The target is nicotinamide-nucleotide adenylyltransferase from Thermoprotei.

Target sequence: MRQIYTRSFYPGRFQPFHKGHFHAIKYVLDMSREVVIGVTAAQFNFLKDNPFTAGERVEMVKLALGDEHYRRCYVIPLDNVTDNAEWLSMVESKVPRFEAVFTNNVLVELLAKRKGYKVHNIPFKDRENLKGSKIRELMASEKPWRHLIPEPVARFIDEIDGEERIRKLYKAERIPLP

Starting minibinder sequence: MSTPADEAEKAELRRQIRQALRQAINDIQQEGFDDDIEDRLRAAAELLKITDEVLPGRSVAEVRAFLRFVRRRYGLPQ

Folding the sequences together gives this model.
Amino acid sequence: MRQIYTRSFYPGRFQPFHKGHFHAIKYVLDMSREVVIGVTAAQFNFLKDNPFTAGERVEMVKLALGDEHYRRCYVIPLDNVTDNAEWLSMVESKVPRFEAVFTNNVLVELLAKRKGYKVHNIPFKDRENLKGSKIRELMASEKPWRHLIPEPVARFIDEIDGEERIRKLYKAERIPLP
Amino acid sequence: MSTPADEAEKAELRRQIRQALRQAINDIQQEGFDDDIEDRLRAAAELLKITDEVLPGRSVAEVRAFLRFVRRRYGLPQ
Repeated sequence: MRQIYTRSFYPGRFQPFHKGHFHAIKYVLDMSREVVIGVTAAQFNFLKDNPFTAGERVEMVKLALGDEHYRRCYVIPLDNVTDNAEWLSMVESKVPRFEAVFTNNVLVELLAKRKGYKVHNIPFKDRENLKGSKIRELMASEKPWRHLIPEPVARFIDEIDGEERIRKLYKAERIPLP
Repeated sequence: MSTPADEAEKAELRRQIRQALRQAINDIQQEGFDDDIEDRLRAAAELLKITDEVLPGRSVAEVRAFLRFVRRRYGLPQ
């Protein structure tokens, strides 16, 4: 029997949003009435490892979840901070109160435990394939990727020419050594 | 080959590269539910290895280009 939280916190980068993120958020919603979804590294965009803007990633989350799940969520962009020790305090200042943190990130887990939050890890789904780095590489090399992404999100990525954006970012980034 | 001034400039540029990569590693570690942190940390570690093992033998111009590349890669101020 699982304890039901009124609200939990789930941080994710979503570069892009993929089916692994969808399953993780469903796991959190099975234990929580509401979820704060933190869109992390929000200040980074149009980079090889961070090709999508925070606004585009917020749109991906909405499209993936649909009305049923989305109405139970707060989706909030969160910038990185210079001092790791201040990261969770920054989160607390920007989002509604929460009781628990769901994450597999070691730094986030340590910070949350230090402040006395309940912390839960999330079971992985298809960890080998459902990775942002893998999906971005597939897009850059024009190999199949849409099966790893919720269909509404894949359509959105096509609408913004996301594959071409990633291809150009990969092409522009070469180590400047022979 | 290189002058003492060139070697001093390269040493300072390598110091700035290491600082930029340490900041990038810190940024990577703040990024929530981690599906690719290990891959990204490995890429940053390889750039640190290049900085320590390859750049001492390169020209000042090449070391400057590498600093610009690192800053662009990780979204840091030029």

All structures and binding effects described here are predicted by computation, and none has been measured.

## Round 1: F66H

Could F66H, in the binder's third helix, weaken the interaction with the target?

Result: Yes, it is predicted to weaken it greatly. F66 rests against target I175, P176 and L177, whereas the histidine variant cannot be placed reliably on the target. This nonpolar patch probably suits a smaller, more polar ring poorly. The starting sequence remains the working design.

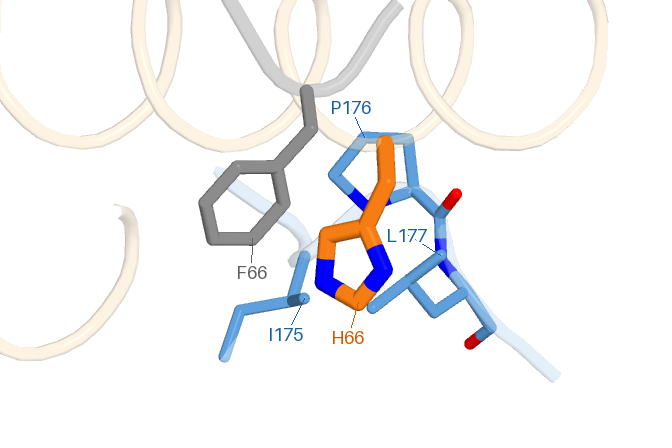
F66H laid onto the starting pose beside target I175, P176 and L177, with the old side chain gray, the new one orange and target residues blue. Dashes in these pictures mark polar contacts in a single prediction; only those that persist from model to model count as bonds in the text.

## Round 2: E31G

Can you tell me whether E31G, in the loop after the binder's first helix, damages the interface?

Result: No, it is predicted to benefit binding. Glycine keeps the backbone hydrogen bond to target T40 but gives up glutamate's packing against R13 and A41 and its salt bridge with R13. Binder E38 also loses its salt bridge to target R127. These losses do not explain the gain. E31G joins the working design.

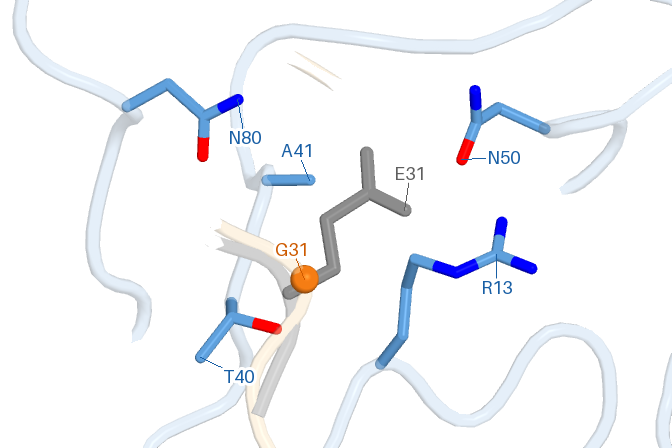
E31G with target R13, T40 and A41.

## Round 3: Q30S

True or false: Q30S, at the end of the binder's first helix, strengthens binding.

Result: False; predicted binding gets weaker. Q30 lies against target N80, V81 and W87 and hydrogen-bonds to N84 and the V81 backbone. Serine keeps only the bond to N84, probably because it is too short to reach the rest. Nearby, binder D27, Q29 and F33 lose contacts too. Q30 stays.

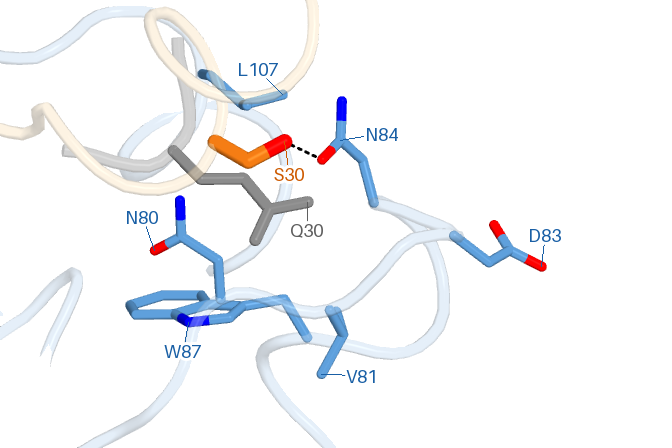
Q30S with target N80, V81, N84 and W87.

## Round 4: Q30N

Could Q30N, at the same binder position, weaken the interaction?

Result: Yes, it is expected to weaken it. Asparagine retains glutamine's amide and its hydrogen bonds to target N84 and the V81 backbone, but sits against N84 instead of N80, V81 and W87. The amide alone appears insufficient without glutamine's extra reach. The working design keeps Q30.

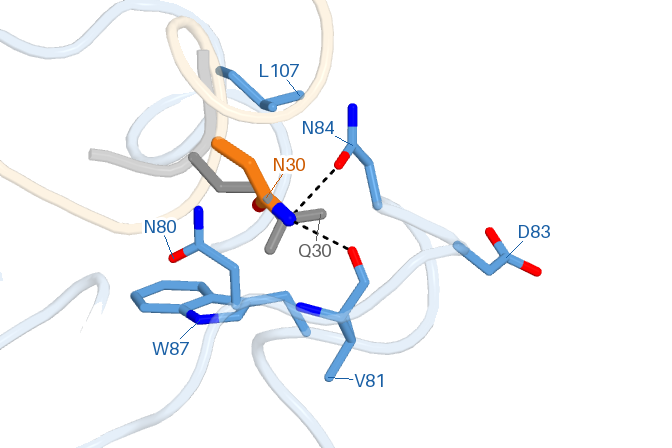
Q30N among target N80, V81, N84 and W87.

## Round 5: F69E

Would you be able to tell me whether F69E, in the binder's third helix, damages the interface?

Result: No, binding is predicted to hold. F69 lies along target E173, R174, I175 and P176, while glutamate touches only R174 and I175. Binder A65 also loses contact with target P176, and binder R73 its salt bridge to target D49, although the binder's loop gains some packing. The ring seems dispensable, but with no clear gain, F69 is retained.

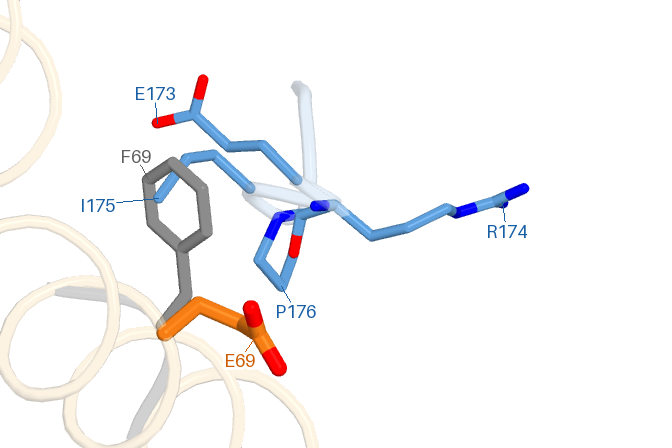
F69E beside target E173, R174, I175 and P176.

## Round 6: N26W

True or false: N26W, in the binder's first helix, strengthens binding to the target.

Result: False; the modelled binding weakens. N26 hydrogen-bonds to target N84. Tryptophan instead leans on N84 and bonds to the T82 backbone, while binder Q30 loses its contact with target W87. The bulky ring may disturb the fit of Q30, one helical turn away. The mutation is dropped.

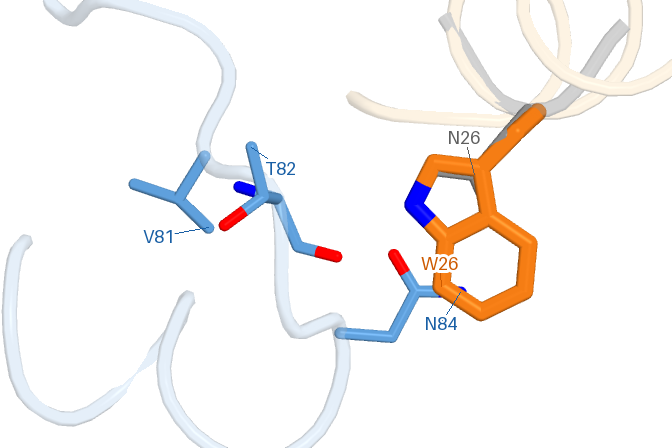
N26W with target V81, T82 and N84.

## Round 7: I50G

Could I50G, in the binder's second helix, weaken the interaction?

Result: Yes, weaker binding is predicted. I50 only grazes target I175 and L177, and glycine makes no lasting contact. Binder D27 also loses a hydrogen bond to target N80. With so little direct contact at stake, the cost may come from glycine destabilizing the helix or the binder's own packing. I50 stays.

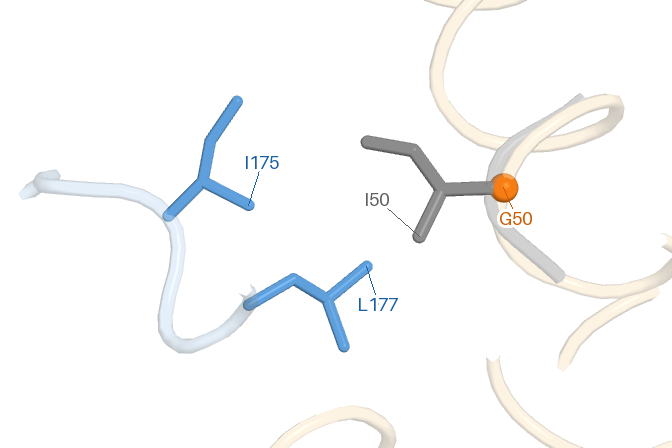
I50G near target I175 and L177.

## Round 8: D27F

Can you tell me whether D27F, in the binder's first helix, damages the interface?

Result: No, it is expected to improve binding. D27 touches target F44 and hydrogen-bonds to N80. Phenylalanine gives up that bonding and packs against both, and an aromatic ring plausibly suits F44 better than a charge does. Binder Q23 now meets target T82, and at target N84, binder Q29 gains a hydrogen bond while N26 trades its bond for packing. The working design becomes E31G/D27F.

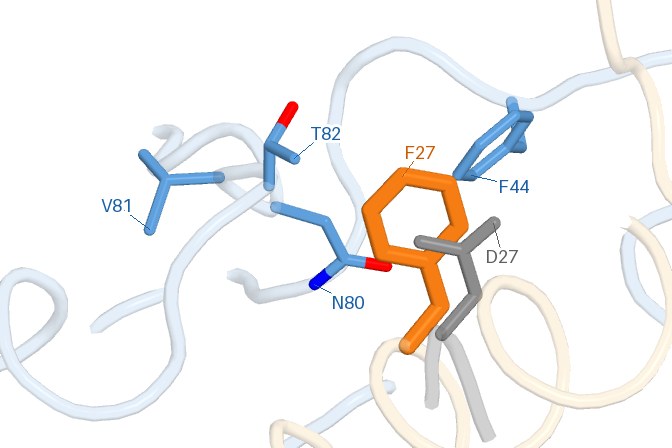
D27F with target F44, N80, V81 and T82.

## Round 9: Q30N

True or false: Q30N strengthens binding now that the binder carries F27.

Result: False; predicted binding gets much weaker. As in round 4, asparagine bonds to target N84 and the V81 backbone but loses glutamine's packing against N80, V81 and W87. Binder Q29 also loses its hydrogen bonds to target N84 and N105. Side-chain length seems to matter in both backgrounds, and Q30 is kept.

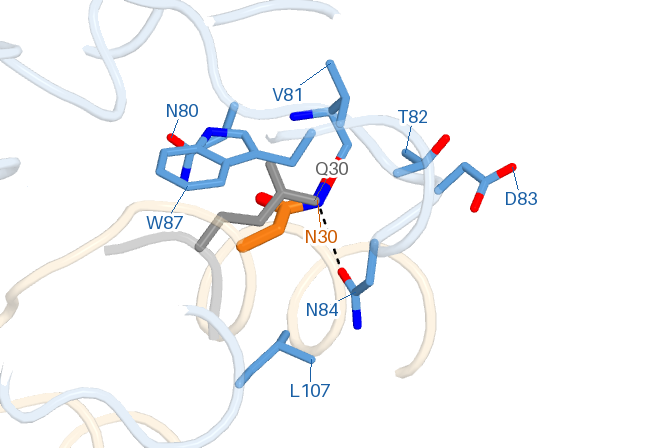
Q30N with target N80, V81, T82, N84 and W87.

## Round 10: F27V

Could F27V, in the binder's first helix, weaken the interaction with the target?

Result: Yes, the predicted loss is large. Valine still touches target F44 and N80 and adds a backbone hydrogen bond to N80, but the contacts that binder Q23, N26 and Q29 gained with F27 disappear. A small branched side chain probably cannot fill the ring's space, and it favors a helix less. F27 stays.

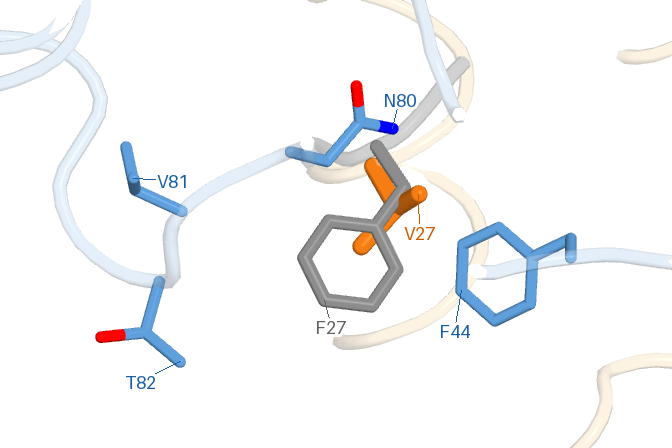
F27V beside target F44 and N80.

## Round 11: F69Y

Would you be able to tell me whether F69Y, in the binder's third helix, damages the interface?

Result: No, computed binding stays about level. Tyrosine preserves the packing along target E173 to P176 and adds a hydrogen bond to E173, which may do little more than replace a bond to water. Together with F69E, this suggests a tolerant position. The working design keeps F69.

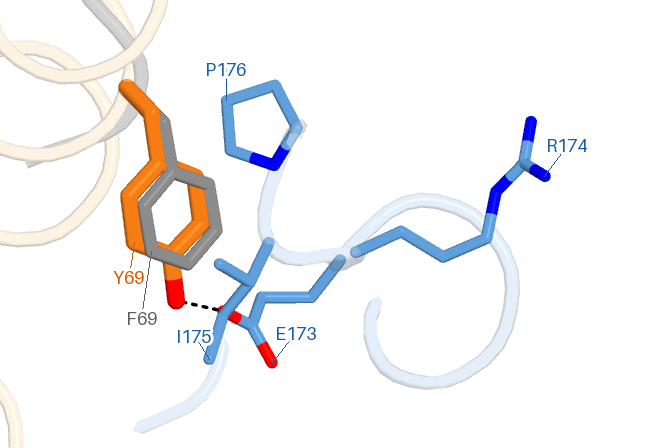
F69Y along target E173, R174, I175 and P176.

## Round 12: F27Y

True or false: F27Y, in the binder's first helix, strengthens binding.

Result: False; predicted binding is essentially unchanged. Like phenylalanine, tyrosine sits against target F44 and N80, and its backbone adds a hydrogen bond to N80. Given the results for aspartate and valine, the shared aromatic ring appears to be what counts. F27 is retained.

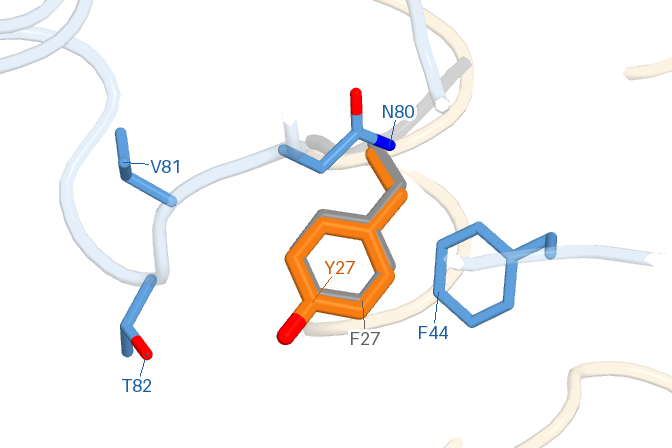
F27Y with target F44, N80 and V81.

## Round 13: F33N

Could F33N, in the loop between the binder's first two helices, weaken the interaction?

Result: Unlikely; it is predicted to strengthen it. F33 contacts target Y10, H21, A24, N104, I122 and F124, and its backbone bonds to that of P11. Asparagine keeps the Y10 contact and the backbone bond, fits against T103, and adds hydrogen bonds to T103 and the backbones of P11, F102 and N104.

The amide apparently satisfies polar groups that a phenyl ring cannot, outweighing the lost packing and the lost bond from binder D35 to target H21. The working design becomes E31G/D27F/F33N.

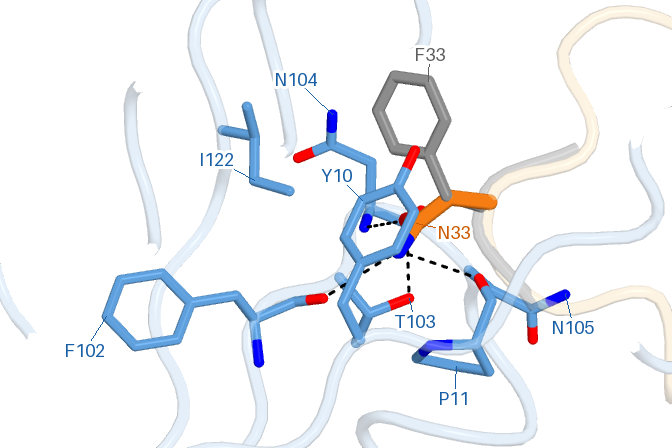
F33N among target Y10, P11, F102, T103 and N104.

## Round 14: G31P

Can you tell me whether G31P, in the same binder loop, damages the interface?

Result: Yes, binding is predicted to suffer greatly. G31 hydrogen-bonds through its backbone to target T40, whereas proline only brushes T40, N80 and N105. Binder Q23 also loses its hold on target T82. Proline lacks a backbone NH and restricts the loop's shape, either of which could explain the loss. G31 stays.

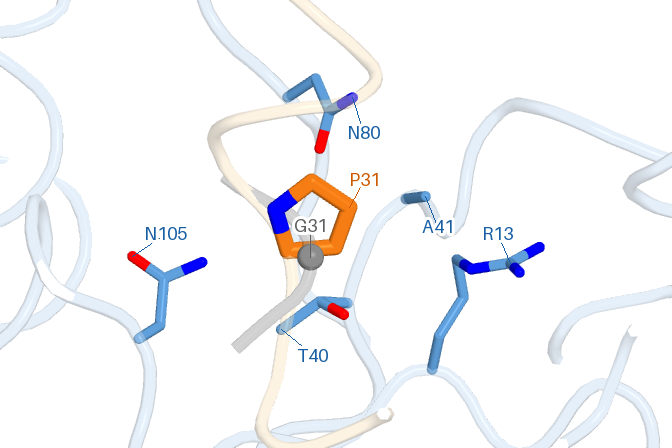
G31P near target T40, N80 and N105.

## Round 15: F66Y

True or false: F66Y, in the binder's third helix, strengthens binding to the target.

Result: False; modelled binding is about the same. Tyrosine covers target P176 and L177 just as F66 does in the working design. Set beside F66H, this suggests that the patch prefers a six-membered aromatic ring and tolerates an added hydroxyl. F66 is kept.

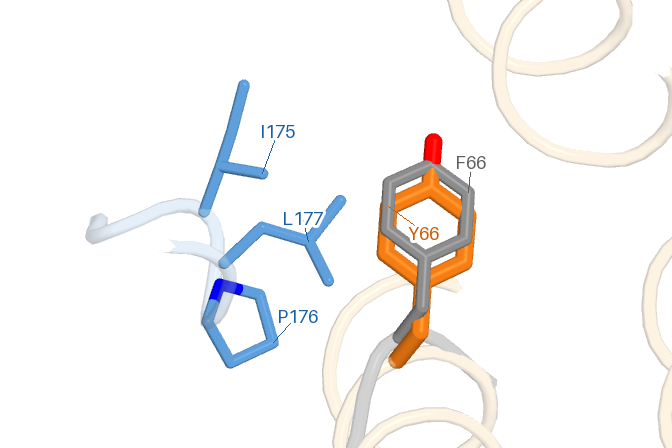
F66Y beside target I175, P176 and L177.

## Round 16: G31Y

Could G31Y, in the loop after the binder's first helix, weaken the interaction?

Result: Unlikely; it is expected to stay similar. Tyrosine keeps the backbone bond to target T40, rests against R13 and A41, and hydrogen-bonds to N50. Meanwhile, binder Q30 loses its bond to target N80, and binder R40 no longer meets target R13. A large side chain evidently fits without a net benefit, so G31 remains.

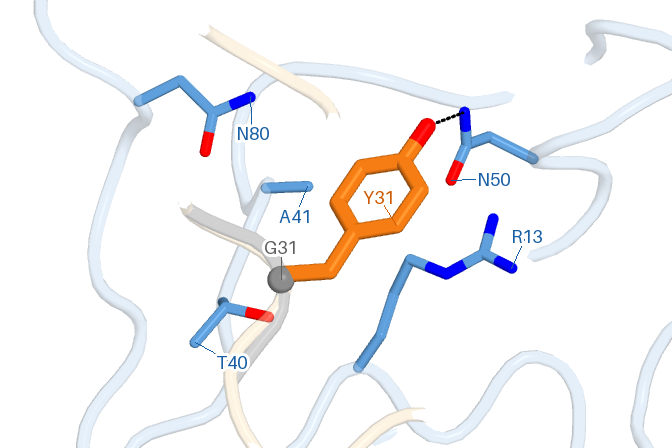
G31Y with target R13, T40, A41 and N50.

## What does this target want from a binder?

The best design in the series carries E31G/D27F/F33N and is predicted to bind far better than the start, with a confidently modelled interface.

Final sequence: MSTPADEAEKAELRRQIRQALRQAINFIQQGGNDDDIEDRLRAAAELLKITDEVLPGRSVAEVRAFLRFVRRRYGLPQ

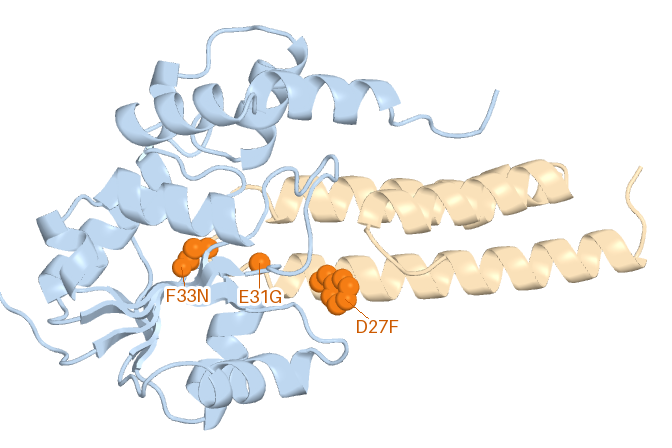
The whole final complex, with the target pale blue, the binder pale orange and the side chains that differ from the start as orange spheres.

On the binder's first helix, the predictions favor phenylalanine or tyrosine at 27, against target F44 and N80. They favor glutamine at 30, long enough to reach target W87 while bonding to V81 and N84, and asparagine over tryptophan at 26.

In the loop, they favor asparagine at 33, whose amide pairs with target T103 and the surrounding backbone. Position 31 appears to need a backbone that can bond to target T40: glycine ranks above glutamate, and tyrosine matches glycine. Binder D34, D36 and D39 form salt bridges with the target's basic patch of R13, K131 and R136, though no round tests them.

On the third helix, the predictions favor phenylalanine or tyrosine at 66, against target P176 and L177, while 69 accepts either ring or glutamate. The binder changes to avoid are a shorter side chain at 30, valine or aspartate at 27, proline at 31, histidine at 66 and glycine at 50, even though that last position hardly meets the target.